The starting design is a 93-residue minibinder that rests its first and fourth helices against the gamma subunit of the oxygenase component of a bacterial alkene monooxygenase system.

Target sequence: MSLFPIVGRFVGDFVPHLVAVDTSDTIDQIAEKVAVHTVGRRLPPDPTATGYEVLLDGETLDGGATLEAIMTKREMLPLQWFDVRFKK

Starting binder sequence: SKRVLLAFIRILIRYLAEAYEDFGGDPRLLKLYREAKRLERDVEKAKDVEPYKEDFLDIARRLLDFLEKNAKNDDQRDIMIQVRKLIIFFQAQ

Structure prediction before any mutation:
Amino acid sequence: MSLFPIVGRFVGDFVPHLVAVDTSDTIDQIAEKVAVHTVGRRLPPDPTATGYEVLLDGETLDGGATLEAIMTKREMLPLQWFDVRFKK
Amino acid sequence: SKRVLLAFIRILIRYLAEAYEDFGGDPRLLKLYREAKRLERDVEKAKDVEPYKEDFLDIARRLLDFLEKNAKNDDQRDIMIQVRKLIIFFQAQ
């Protein structure tokens, strides 16, 4: 359990946001920490969305997985880029 | 480490490019962008990257100063916030 800096870019927002997350956060929790900087601020909420999707290198991540579980399977440097979008 | 410093430089370059476009091609931002690109090349070739950390901070702080003095809209202020965070995250490494 420790703080880890990521780059989160919500699809449709041109500004990537630097976010400090916890390595124990789930992907769904990371998505929320990124989305708070965009949804309802830079882009409107989507009433048809059922949540968020998080992509790493073009692959959709399991929303229930923790960041630390993903980090054990692949090298991850500070400022790792994550894309976040509305899940429909 | 070299890979970590390069990650910071590359996102700084991204924010410089975004600011340059948003501020209509301001030559002060172009100068900083070129300095950041030169820093990236120098760090890629370097054996010891420690001497370059202050160069990174110098460029990032000059970008932050520009944004603090010139940002006028929400997009520009959002870039400014990210540059401020970038400096904070870098100094925590």

On binder helix 1, Arg3 forms a salt bridge with target Glu75, while Val4 and Phe8 lie against target Pro78 and Leu79. Binder Arg14 and Tyr15 hydrogen bond to the target backbone at Phe14 and Pro16. On helix 4, Asp75 pairs with target Arg42, and Asp78 with target Arg41 and Arg42. Binder Gln82, Lys85, Leu86 and Phe89 follow the target strand around Leu18. All structures and effects described here are computed predictions about the interface, not measurements. Substitutions always refer to the binder, and each mutant is made from the current lead, initially the starting design.

The first mutant, Asp78Glu, gives a large increase in predicted binding. The longer side chain keeps the salt bridge to target Arg41 and trades the one to Arg42 for packing. It also reaches target Val15 and hydrogen bonds to target His17, taking over that role from binder Gln82. The extra methylene probably fits a site that is partly nonpolar as well as charged. This mutant becomes the current lead.

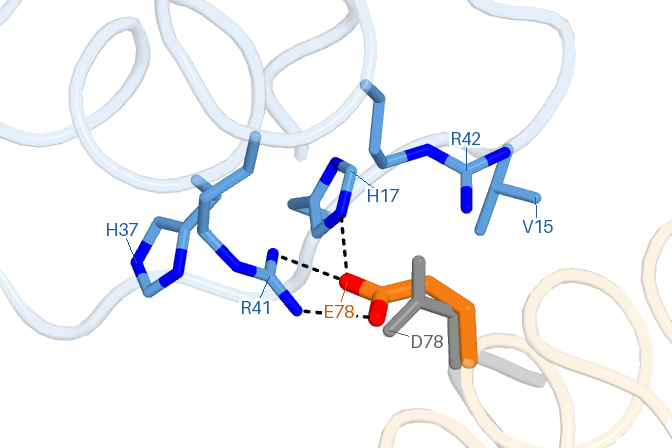
Asp78Glu is shown with the old side chain in gray, the new one in orange, and target Val15, His17, His37, Arg41 and Arg42 in blue. Throughout, dashed lines are the polar contacts of just the one model drawn; only those that persist from model to model count as bonds in the text.

Against the current lead, Glu18Phe+Glu78Asn+Ile79Trp is predicted to bind far more weakly. In the lead, binder Glu18 rests on target Phe14, Ile79 grazes target Phe14 and Val15, and Glu78 pairs with target Arg41. The mutant cannot be placed reliably, so its contacts are unknown. Lost reach and charge at position 78 or crowding by two new aromatic side chains could be responsible.

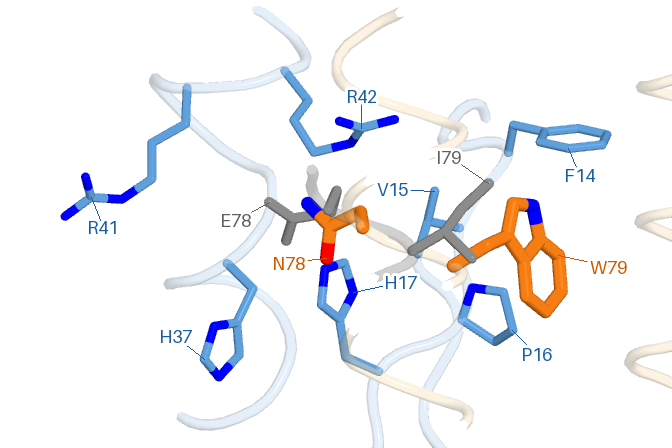
Glu78Asn and Ile79Trp appear beside target Phe14, Val15, His17, Arg41 and Arg42.

Arg3Lys neither helps nor hurts modelled binding appreciably. Lysine reproduces both contacts of this helix 1 arginine, the salt bridge to target Glu75 and the packing against target Leu77. Either long, positively charged side chain seems to serve, and the lead keeps Arg3.

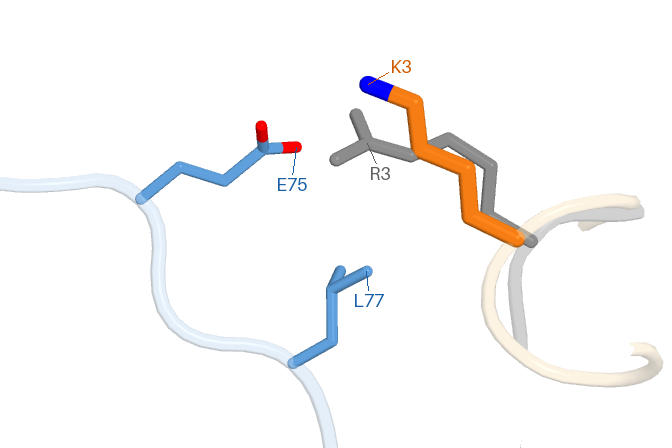
Arg3Lys is drawn with target Glu75 and Leu77.

With Asp22Leu+Gln82Arg+Leu86Ala in place, predicted binding is far weaker than for the current lead. Beforehand, binder Asp22 only brushes target Phe14, while Gln82 bonds to the backbone of target Leu18 and Leu86 leans on that residue. No dependable arrangement emerges for the mutant. Arginine may fit poorly beside the strand, and alanine offers little packing surface, but the three effects cannot be separated.

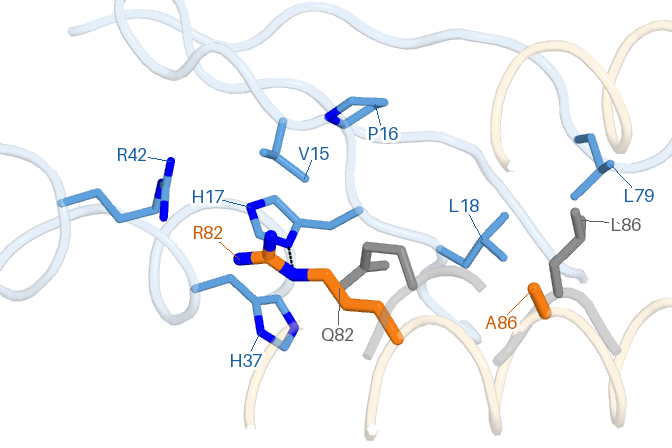
Gln82Arg and Leu86Ala are shown near target Val15, Pro16, His17 and Leu18.

In the Gln82Met mutant, computed recognition of the target is poorer. Methionine lies against target His17 and Leu18 but cannot donate glutamine's hydrogen bond to the Leu18 backbone. Binder Ala7 also loses touch with target Leu79. The exposed backbone of this strand apparently needs a polar partner more than added nonpolar contact.

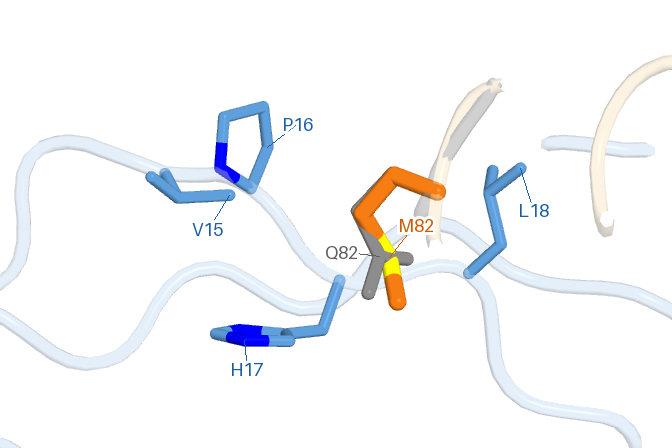
Gln82Met sits alongside target Val15, Pro16, His17 and Leu18.

Gln82Asn brings essentially no change in predicted binding. The shorter amide retains both the contact with target His17 and the bond to the target Leu18 backbone, while some packing shifts elsewhere. Read alongside methionine, this suggests that the amide matters more than the length of the side chain. Gln82 stays in the lead.

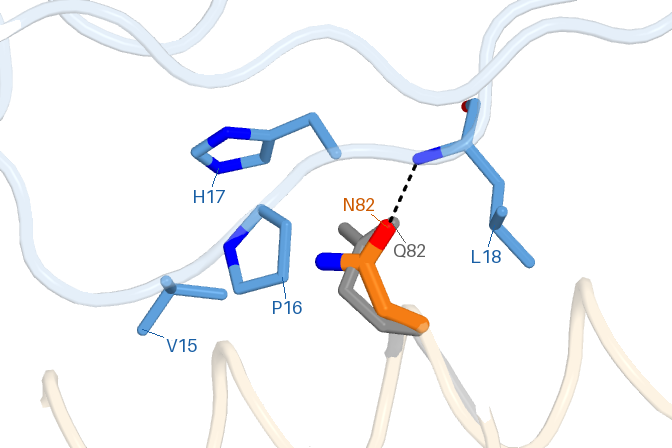
Gln82Asn is drawn against the target stretch from Val15 to Leu18.

Compared with the current lead, Ala7Thr+Ile11Met+Leu86Val is expected to bind much more weakly. Thr7 still meets target Leu79, and Met11 keeps target Val7 and Pro16 while adding Leu18. The shorter Val86, however, hardly reaches target Leu18. Binder Arg3 and Asp75 lose their salt bridges and Val4 leaves target Pro78, suggesting a shift of the whole binder that cannot be assigned to one substitution.

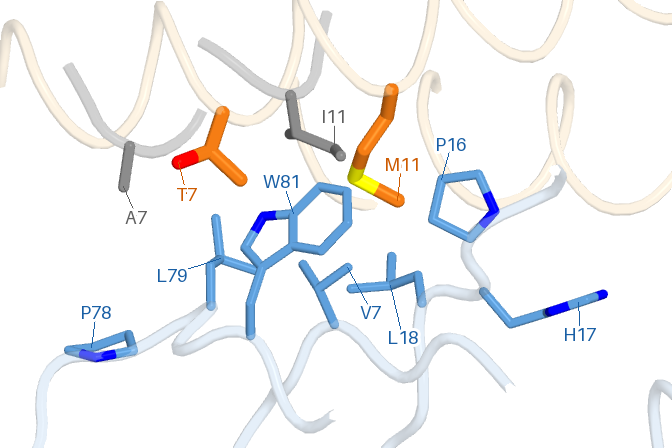
Ile11Met and Ala7Thr appear with target Val7, Pro16, Leu18, Leu79 and Trp81.

Ile11Arg hurts predicted binding. Isoleucine lies on target Val7 and Pro16, whereas arginine contacts target Val7, Leu79 and Trp81. Nearby, binder Arg14 loses its backbone hydrogen bond, though it also escapes the like charge of target Arg9. Placing a charged group against this hydrophobic patch probably costs more than the new contacts return.

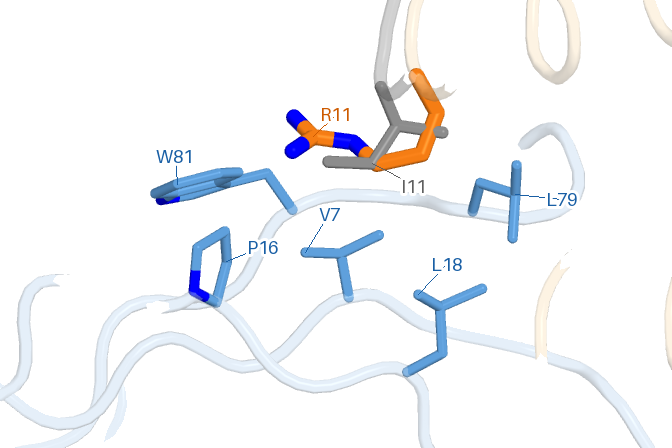
Ile11Arg is shown among target Val7, Pro16, Leu18, Leu79 and Trp81.

With Phe8Tyr+Glu78Thr+Lys85His, modelled binding is far weaker than for the current lead. The original residues hold three separate places: Phe8 meets target Leu79, Glu78 the site around target Val15 and Arg41, and Lys85 the target Leu18 backbone. The mutant's position on the target is too uncertain for contacts to show which change matters.

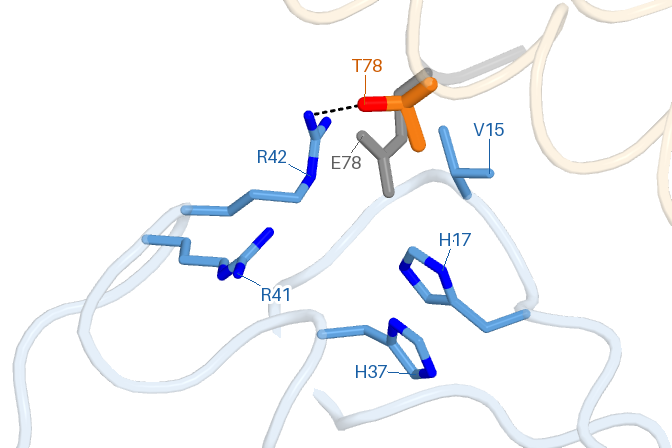
Glu78Thr is drawn with target Val15, His17, His37, Arg41 and Arg42.

In the Arg14Ile+Glu18Leu+Ile81Tyr mutant, predicted recognition of the target is better. Ile14 gives up arginine's backbone hydrogen bond and only skims target Pro16 and Trp81, but it removes a positive charge from beside target Arg9. Binder Leu18 covers target Phe14 as glutamate does, now with a nonpolar side chain. Position 81 makes no lasting contact in either form, while binder Ile11 gains target Leu79 and Trp81. Less repulsion and a better hydrophobic match are plausible reasons, though neither is isolated. All three substitutions pass into the current lead.

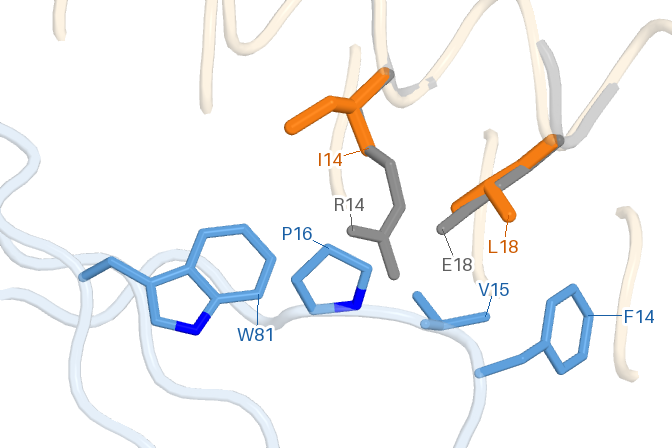
Arg14Ile and Glu18Leu appear beside target Phe14, Val15, Pro16 and Trp81.

For Ile11Val+Glu78Val+Gln82Asn, the computed change in binding is negligible. Val11 keeps target Leu79 but loses Val7 and Trp81, Val78 keeps only target Val15, and Asn82 preserves the backbone hydrogen bond. New packing elsewhere, including binder Tyr15 on target Leu18 and binder Gln93 on target Pro78, may compensate. Charge at position 78 thus seems dispensable in this combination, and contact with target Val15 may be the useful feature that valine and glutamate share. The lead is unchanged.

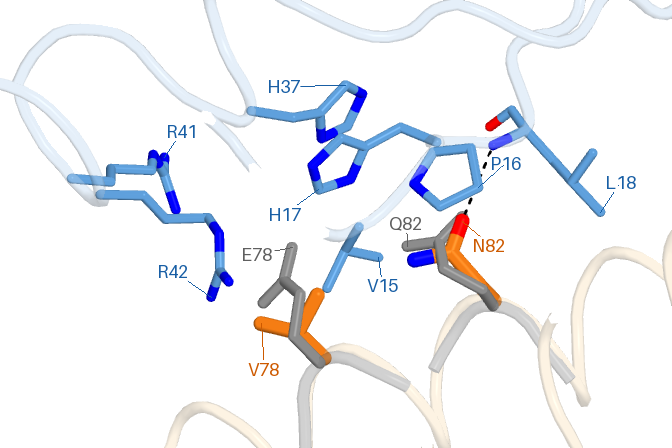
Glu78Val and Gln82Asn are shown with target Val15, His17, Leu18, Arg41 and Arg42.

Set against the current lead, Ile11Val+Leu18Pro+Asp75Thr is predicted to bind far less tightly. Val11 again touches only target Leu79, Pro18 lets go of target Phe14, and Thr75 stays on Phe14 but loses the salt bridge to target Arg42. Proline also lacks the backbone NH that a helix uses for hydrogen bonding. Since Val11 is tolerated in the preceding combination, the other two are the likelier causes.

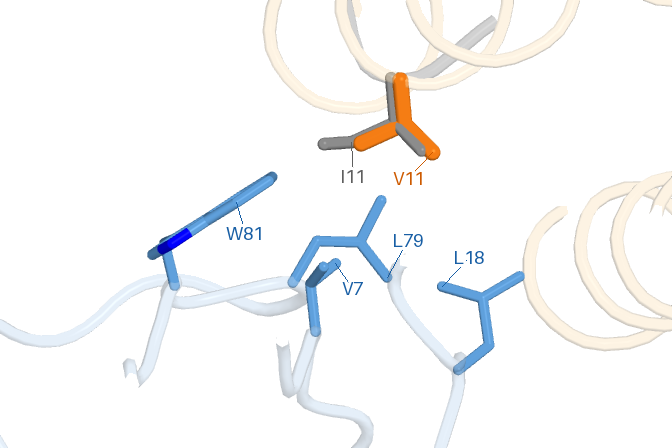
Ile11Val is drawn near target Val7, Leu18, Leu79 and Trp81.

When modelled, Asp74Glu neither aids nor harms binding noticeably. Both acids sit at the fringe of the interface and scarcely reach target Arg42. Unlike at position 78, the extra methylene finds no new partner, and the lead retains Asp74.

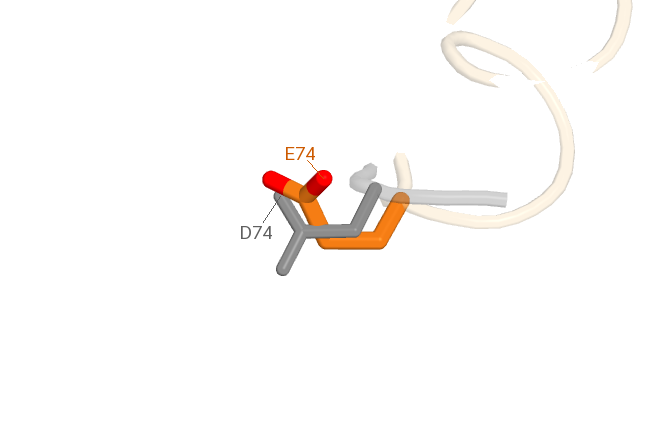
Asp74Glu is shown with no target residue close enough to be drawn.

With Asp22Gln in place, predicted binding is stronger than for the current lead. Aspartate only grazes target Phe14, whereas the longer, neutral glutamine settles against it. Binder Tyr15 also gains contact with target Leu18, although Glu78 loses its packing on target His17. An aromatic ring is probably better matched by an amide than by a short, charged side chain. This mutant becomes the current lead.

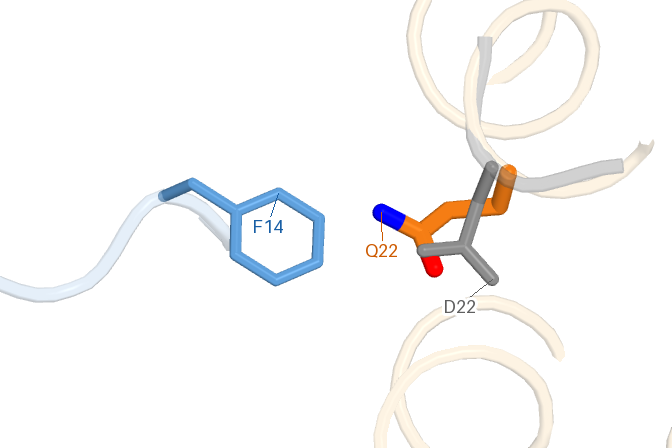
Asp22Gln appears next to target Phe14.

In the Leu18Trp+Asp74Tyr+Glu78Thr mutant, modelled recognition is much poorer. Trp18 keeps target Phe14 and exchanges Pro16 for Val15, while Tyr74 makes only glancing contact with the target arginines. Thr78 loses glutamate's network, including target Val15, and just brushes His17. Binder Gln22 and Asp75 come off target Phe14, so crowding by tryptophan may compound the losses at position 78.

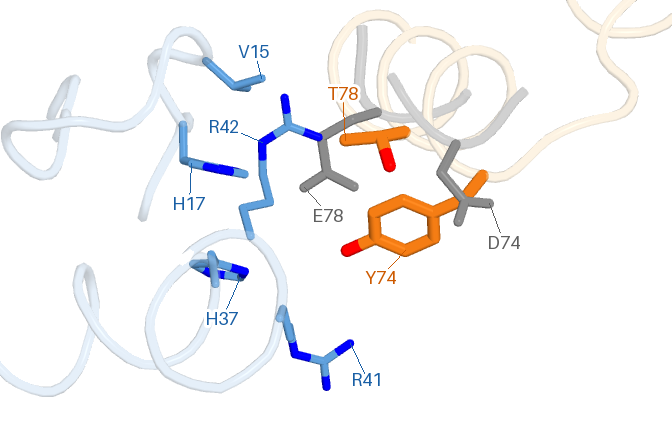
Glu78Thr and Asp74Tyr are drawn with target Val15, His17, His37, Arg41 and Arg42.

Gln82Leu+Lys85Tyr+Leu86Val produces a large decrease in predicted binding. Leu82 still rests on target His17, but both hydrogen bonds to the target Leu18 backbone disappear, and Tyr85 and Val86 make only faint contact with that residue. Binder Glu78 gains a salt bridge to target Arg42, which apparently cannot make up for the loosened hold on the strand.

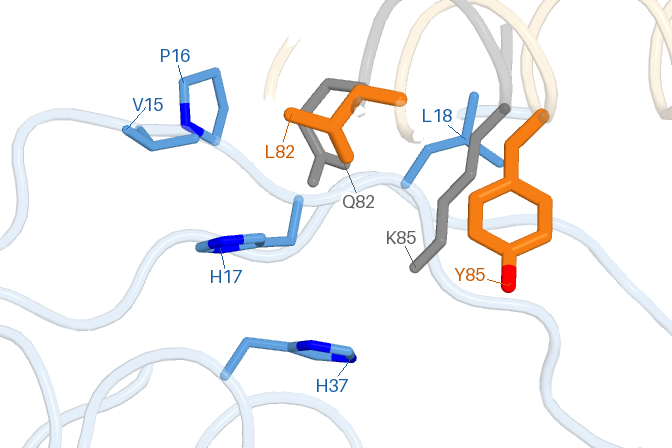
Gln82Leu and Lys85Tyr are shown beside target Val15, Pro16, His17, Leu18 and His37.

The Tyr15Val mutant and the current lead are expected to bind about equally. Tyrosine bonds to the backbone of target Pro16 and lies against target Pro16 and Leu18, whereas valine makes no persistent contact. Binder Leu18 also leaves target Phe14, while Gln82 gains target Val15 and Pro16. The contacts do not readily explain why these losses cost so little. Tyr15 is retained.

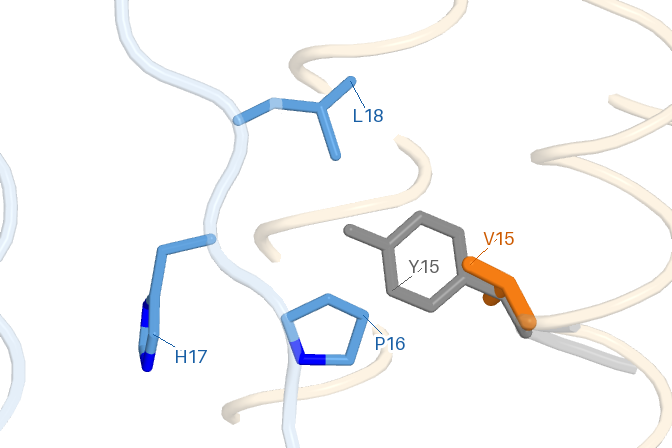
Tyr15Val is drawn with target Pro16, His17 and Leu18.

The best design overall carries Arg14Ile+Glu18Leu+Asp22Gln+Asp78Glu+Ile81Tyr. Its interface is modelled with confidence, and it is predicted to bind far better than the starting design.

Final binder sequence: SKRVLLAFIRILIIYLALAYEQFGGDPRLLKLYREAKRLERDVEKAKDVEPYKEDFLDIARRLLDFLEKNAKNDDQREIMYQVRKLIIFFQAQ

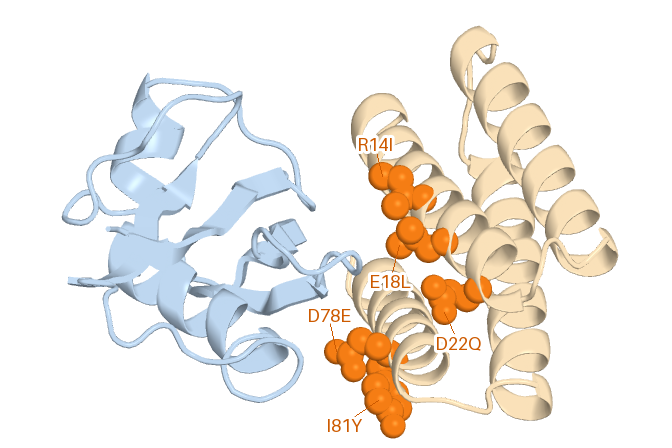
The whole final complex shows the target in pale blue and the binder in pale orange, with side chains that differ from the start as orange spheres.

The predictions favor a binder whose helix 4 holds the target strand at His17 and Leu18. That means an amide, glutamine or asparagine, at position 82, supported in the best design by the backbone bond of Lys85 and the nonpolar bulk of Leu86 and Phe89. At position 78, glutamate is strongly favored over aspartate, reaching target Val15 and His17 as well as Arg41, although valine is tolerated in one combination. Binder Asp75 and either arginine or lysine at position 3 supply salt bridges to target Arg42 and Glu75, respectively.

On helix 1, the predictions favor nonpolar side chains such as Phe8 and Ile11 over the target patch of Val7, Leu79 and Trp81. They also favor uncharged residues at binder positions 14, 18 and 22, near target Phe14 and Pro16, with the clearest evidence for Gln22. Binder positions 15 and 74 tolerate the single substitutions tried. The changes to avoid are a positive charge at position 11 and loss of the backbone hydrogen bond at 82. On the less direct evidence of combined substitutions, the predictions also disfavor proline at binder position 18, threonine or asparagine at 78, and side chains smaller than leucine at 86.